The target was a YokU family protein from Neobacillus.

Target sequence: MKIECEWCNSINVEQITDSVFWELPDGLRAIEIAKTPTYCCRDCDMIYQSEVIVKEIENHLYLIDCKQIGKVIAFEELMKIQKLLKKNYFDFSS

Starting binder sequence: MSLEEALEKLEKLKDEPEGKRFFANLAKIFDKGDLSGNAKVEDVAVQAYRGRVEFFVRDPEGNPKVAISFDAKKDKADDFLEKLKERAKLLQ

A model of the two together, with the target as the first chain:
């Protein structure tokens, strides 16, 4: 399967993992997400996460209790954190 | 690390291969503001997505902090260092 660089459309793209920094939805602090699926383009030198991964991280962070996350968490562990919408969203009365 | 310390690192590194890569990627981020991407050098990182560009430094305990953010649709890469300098003066 051929992956094209989202920045320059090159097919010379390597799949790696890398740390990304991400501001939490409350805007009060940020975390490091280690071992995040990442692409490195050999032609334009951009390092980036696919749109799918970006949306997954963004959406997941809005749905979980981020207080349990320290300064760093691995991507796989982040995605295992249980979403709040089943339980805690309905506790929000107003 | 303070924003001033991060600025000093960037100024020192801008002629080095890693720093040149950082600023070239930063320019691409501002030019194509809708895309997500990263630029990192040493303890300094930029994360961009959906037109927001956030500049991260680490505090003394190693926690990432957003030191300043930019709007890629309104701000320009050429103004990056200047706006960092202005922000650093206001915070100090």
């Amino acid at each position: 399967m051929k992956i094209e660089c989202e920045w320059c459309n090159s097919i010379n793209v390597e799949q790696i993992t890398d740390s990304v920094f991400w501001e939490l939805p409350d805007g009060l602090r940020a975390i490091e997400i280690a071992k995040t699926p990442t692409y490195c383009c050999r032609d334009c030198d951009m390092i980036y996460q696919s749109e799918v991964i970006v949306k997954e991280i963004e959406n997941h962070l809005y749905l979980i209790d981020c207080k349990q996350i320290g300064k760093v968490i691995a991507f796989e562990e982040l995605m295992k954190i249980q979403k709040l919408l089943k339980k805690n969203y309905f506790d929000f009365s107003s | 690390m303070s924003l001033e310390e991060a600025l000093e690192k960037l100024e020192k590194l801008k002629d080095e291969p890693e720093g040149k890569r950082f600023f070239a990627n930063l320019a691409k981020i501002f030019d194509k503001g809708d895309l997500s991407g990263n630029a990192k050098v040493e303890d300094v990182a930029v994360q961009a997505y959906r037109g927001r560009v956030e500049f991260f430094v680490r505090d003394p305990e190693g926690n990432p902090k957003v030191a300043i953010s930019f709007d890629a649709k309104k701000d320009k890469a050429d103004d990056f260092l200047e706006k960092l300098k202005e922000r650093a003066k206001l915070l100090q």

All structures and outcomes reflect a computational prediction of the interface, and none was measured in the laboratory.

## Variant 1: N25R

With N25R, the binder was predicted to bind more strongly than the starting design. In helix 2, asparagine had packed against target M46 and hydrogen-bonded to the D45 backbone. Arginine kept both contacts, touched I47 and formed a salt bridge with D45, so its reach or charge may have helped. This variant became the template, the best design so far and the basis for further swaps.

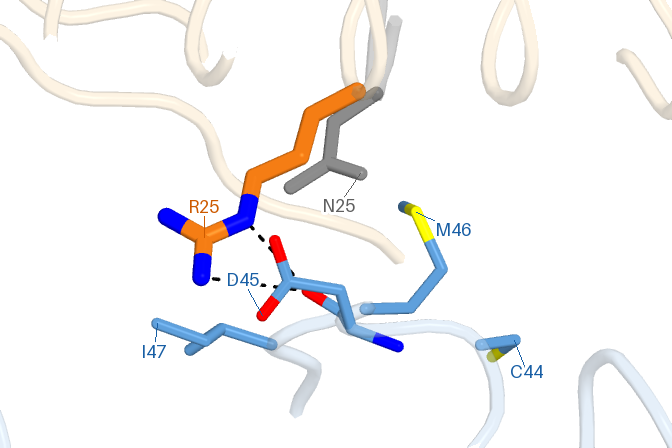
N25R, with the old side chain in gray, the new one in orange and target C44, D45, M46 and I47 in blue. These views use one predicted model apiece and draw its polar contacts as dashes; only those that persist from model to model count as bonds in the text.

## Variant 2: R50E

For R50E, predicted affinity was essentially unaltered. This binder loop residue traded a salt bridge with target E58 for one with K55, while placing a negative charge near E58. The exchange appeared roughly even, and the template was retained.

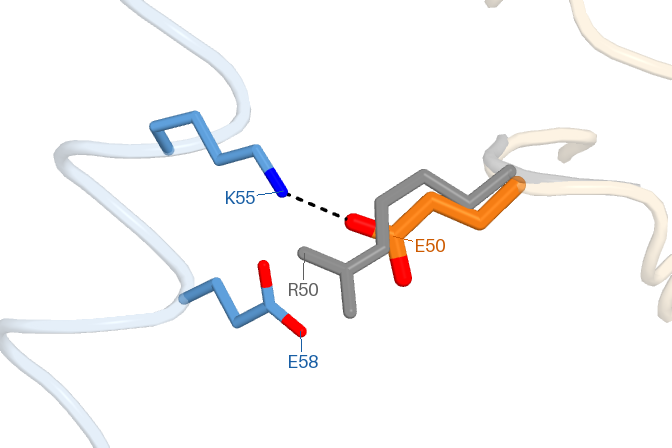
R50E beside target K55 and E58.

## Variant 3: Q47N

Modelling indicated that Q47N strengthened the interface. Glutamine in strand 2 had only grazed the target, whereas the shorter asparagine packed against target V20 and hydrogen-bonded to the F21 backbone, suggesting a better-placed amide. Binder S36 also gained a hydrogen bond to the target Q49 backbone, and binder N38 settled against target I47. The swap was carried into the template.

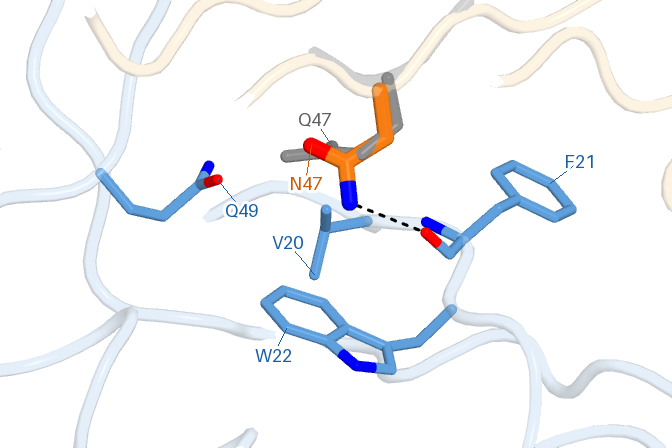
Q47N with target V20, F21, W22 and Q49.

## Variant 4: N47P

N47P left the design a weaker predicted binder than the template. The contact with target V20 and the bond to F21 disappeared, as did hydrogen bonds from binder K32 and S36, although binder Y49 picked up the F21 backbone. Proline cannot donate a hydrogen bond and fits strands poorly, either of which could explain the loss.

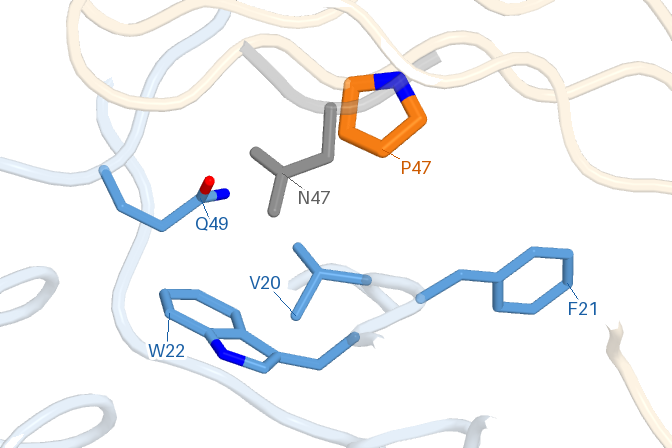
N47P with target V20, F21, W22 and Q49.

## Variant 5: R21M

The R21M variant was expected to bind about as strongly as the template and was not adopted. Methionine in helix 2 still lay against target D45, but binder positions 21 and 25 both lost their salt bridges to it. These charge pairs therefore seemed dispensable while the other D45 contacts remained.

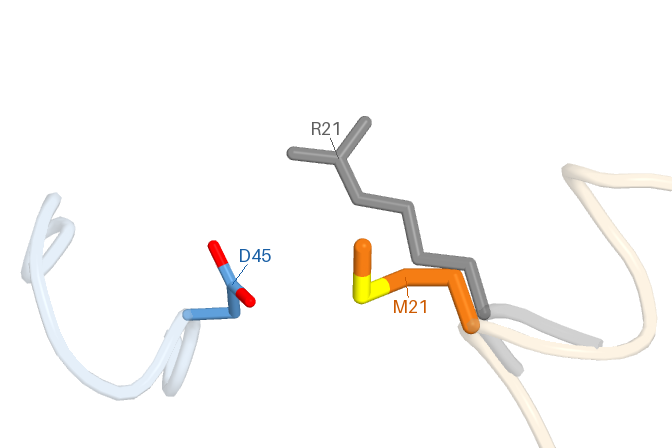
R21M beside target D45.

## Variant 6: N63Q

Computed affinity for N63Q was about the same, leaving the template in place. The strand 4 side chain left target K71 to pack against R29 and hydrogen-bond to the A30 backbone, apparently exchanging contacts of similar value.

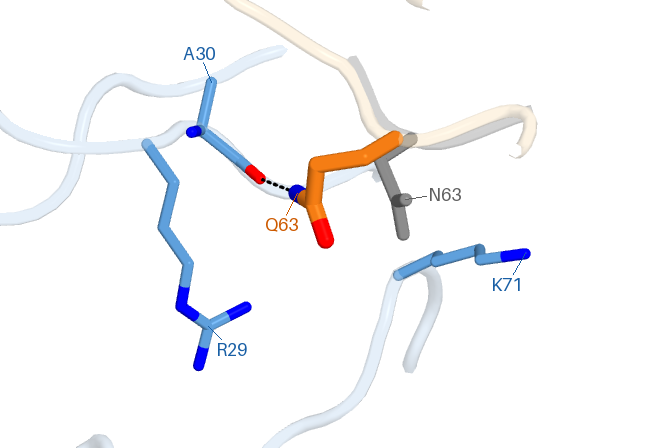
N63Q with target R29, A30 and K71.

## Variant 7: R25Y

In the model, R25Y weakened the interface. Tyrosine stayed against target M46 and bonded to the I47 backbone, but gave up the salt bridge and backbone hydrogen bond with D45. Binder R21 also disengaged from D45, and this broader withdrawal may have mattered more than charge alone.

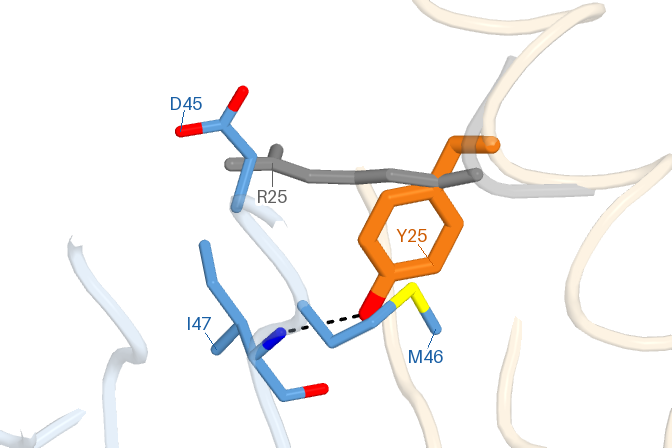
R25Y with target D45, M46 and I47.

## Variant 8: R52V

R52V gave an about equally good predicted binder and was not carried forward. Arginine in strand 3 had only brushed target E23, and valine made no persistent target contact, consistent with a peripheral position.

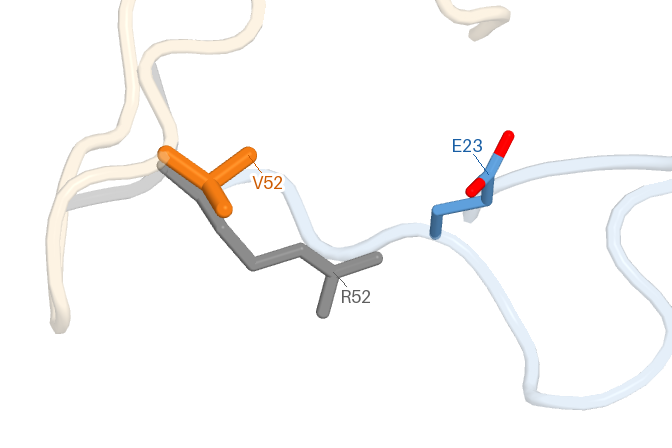
R52V near target E23.

## Variant 9: R50I

With R50I, the binder was predicted to bind far more weakly than the template. Isoleucine scarcely reached target E58 and could not replace the salt bridge, while binder N38 lost its packing against target I47. Since glutamate had been tolerated, this loop position seemed to favor a side chain able to pair with a charge on the target helix.

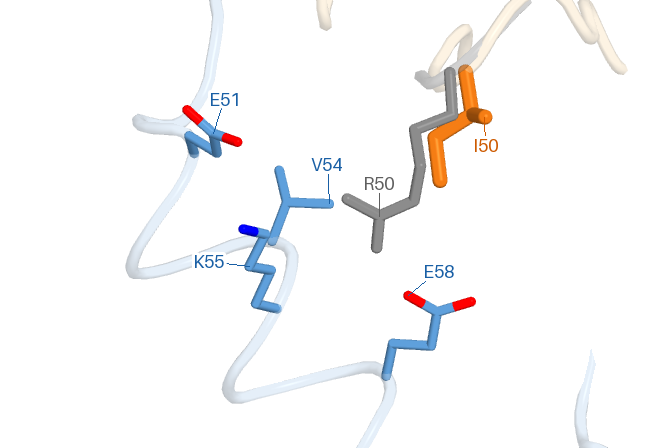
R50I with target E51, V54, K55 and E58.

## Variant 10: E54Q

For E54Q, modelled affinity was effectively unchanged, and the template stood. In strand 3, glutamine replaced a like-charge approach to target E23 with a hydrogen bond, and binder Y49 gained contact with target E58. These favorable-looking contacts did not explain the lack of improvement.

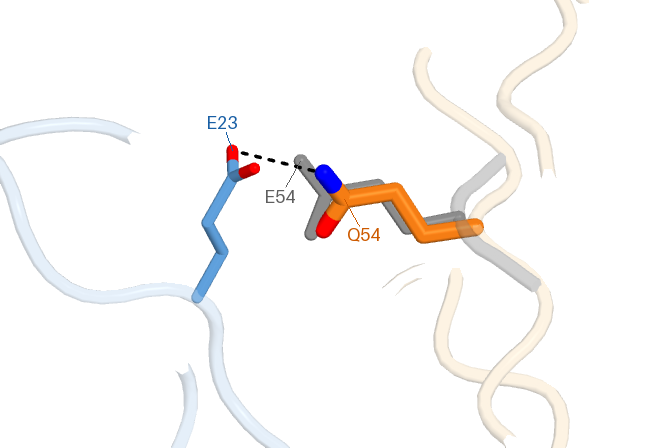
E54Q beside target E23.

## Variant 11: S36L

Prediction indicated that S36L greatly weakened the interface. The loop serine had hydrogen-bonded through its backbone to target W7 and had also bonded to the Q49 backbone. Leucine is bulkier and lacks a hydroxyl, so it may not have fitted, but the variant could not be placed reliably on the target and the cause remained uncertain.

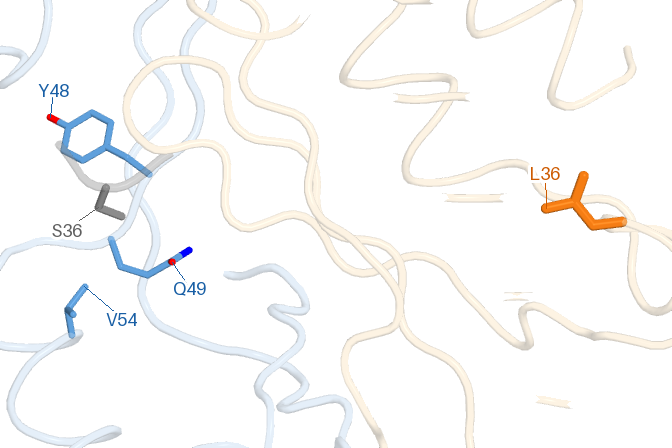
S36L laid onto the earlier design's pose, with target Y48, Q49 and V54.

## Variant 12: R50F

R50F made the design a weaker predicted binder. The ring rested on target V54 and K55, but the E58 salt bridge was lost, along with packing contacts from binder N38, N47 and P64. The ring's contacts may have offered partial compensation that isoleucine could not.

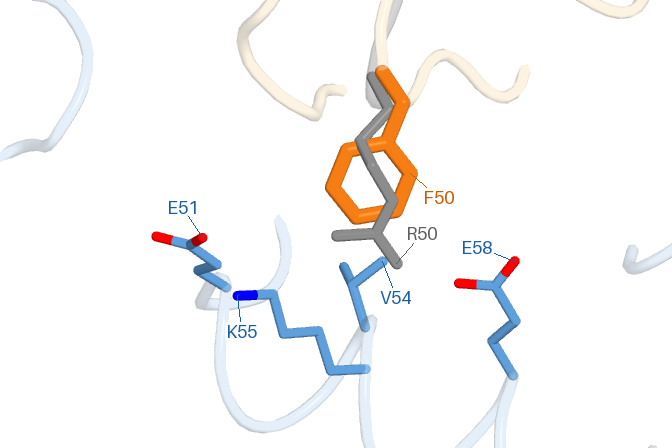
R50F with target E51, V54, K55 and E58.

## Variant 13: R58P

The R58P variant was computed to bind about as strongly as the template, which was retained. Arginine in strand 3 had packed against target F21 and formed a salt bridge with E32, whereas proline made no lasting contact. The contacts did not account for this tolerance.

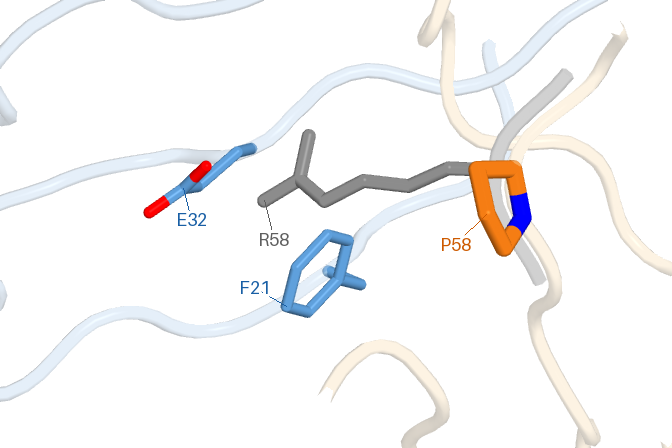
R58P with target F21 and E32.

## Variant 14: N47R

Predicted affinity for N47R matched the template, so asparagine stayed. Arginine preserved the packing against target V20 and the bond to the F21 backbone, which probably explained its advantage over proline. It also reached W22, but binder Y49 lost that contact and binder R50 lost its salt bridge.

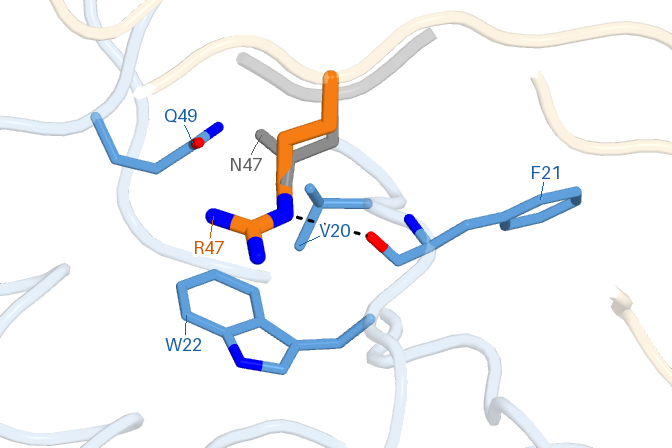
N47R with target V20, F21, W22 and Q49.

## Variant 15: E61Q

In the model, E61Q left the interface about as strong as before, and it was not adopted. This loop residue bonded to target K71 through its own backbone in both designs, presumably making its charge unimportant.

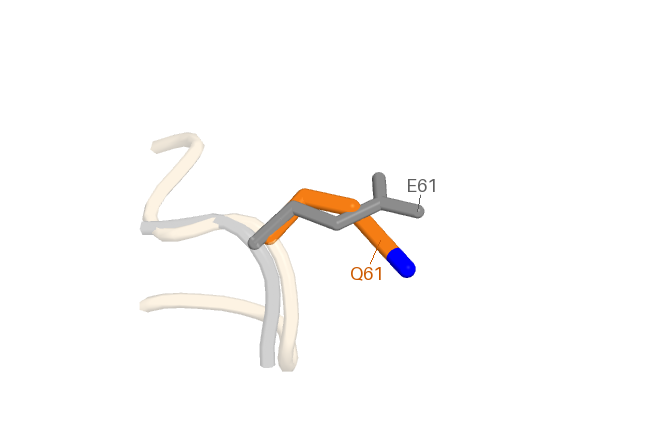
E61Q, with no target residue close enough to be drawn.

## Variant 16: R50E

R50E, now on the template containing Q47N, again gave a comparable predicted binder and was not kept. As before, glutamate paired with target K55 while lying near E58, suggesting that either charge could find a partner here.

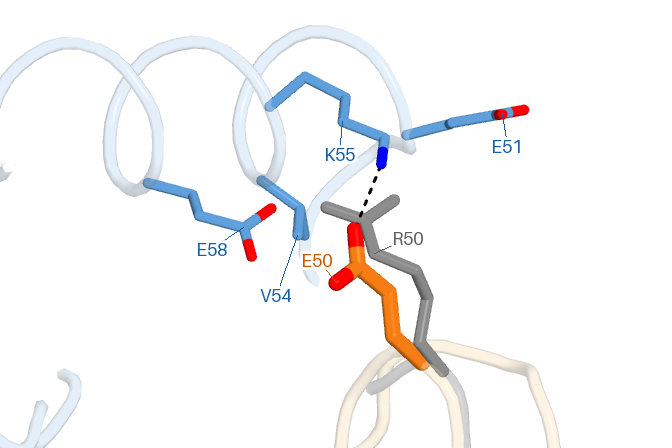
R50E with target E51, V54, K55 and E58.

## Variant 17: F56W

With F56W, the binder was expected to bind more weakly than the template. Tryptophan in strand 3 retained contacts with target F21, W22 and A30 and added E23, but binder S36, N38 and N47 each lost a contact. The larger ring may have disturbed the fit across the interface.

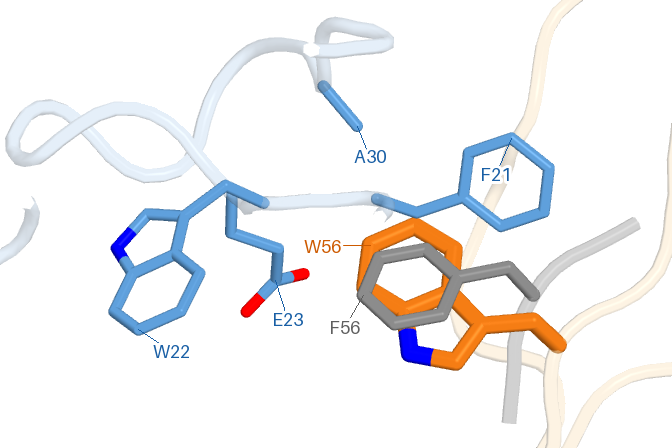
F56W with target F21, W22, E23 and A30.

## Variant 18: K40Y

For K40Y, predicted affinity was compromised. Tyrosine in strand 1 kept the hydrogen bond to the target S19 backbone and added packing against F21 and I47, but forfeited the D18 salt bridge. That charge pair appeared to be worth more than the added packing.

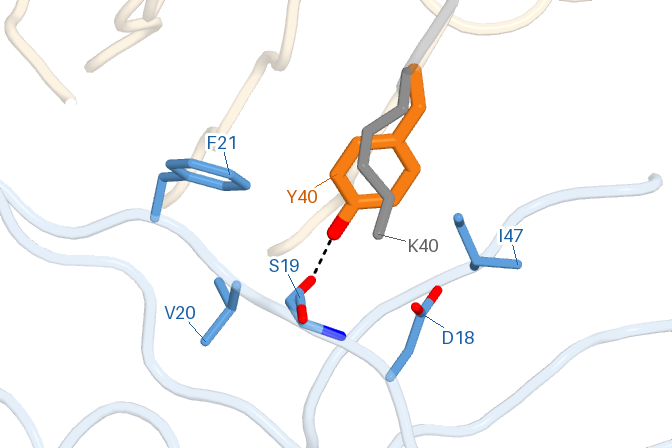
K40Y with target D18, S19, V20, F21 and I47.

## Final design and target preferences

The best design was variant 3, carrying N25R and Q47N. It was predicted to bind far better than the starting design, with a confidently modelled interface.

Final binder sequence: MSLEEALEKLEKLKDEPEGKRFFARLAKIFDKGDLSGNAKVEDVAVNAYRGRVEFFVRDPEGNPKVAISFDAKKDKADDFLEKLKERAKLLQ

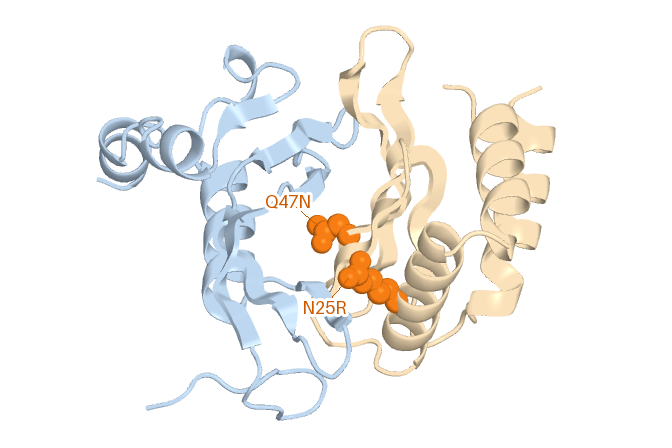
The final complex, with the target in pale blue, the binder in pale orange and the side chains changed by N25R and Q47N as orange spheres.

The predictions favored polar side chains that reached the target's backbone while packing beside it. Binder position 47 suited a hydrogen-bond donor, asparagine or arginine, against target V20 and F21, and position 25 suited arginine at target D45 and M46. Serine was preferred to leucine at binder 36, near target W7 and Q49. Charge was favored at binder 40, as lysine facing target D18, and at binder 50, where either sign could pair with target K55 or E58. Phenylalanine at binder 56 suited the patch formed by target F21, W22 and A30. Binder I29, L35, N38 and P64 also made contacts but were never varied.

The swaps tried at binder 21, 52, 54, 58, 61 and 63 made little predicted difference. The predictions disfavored proline at 47, hydrophobic residues at 36 and 50, tyrosine at 25 or 40, and a larger ring at 56, even where the new side chain added packing.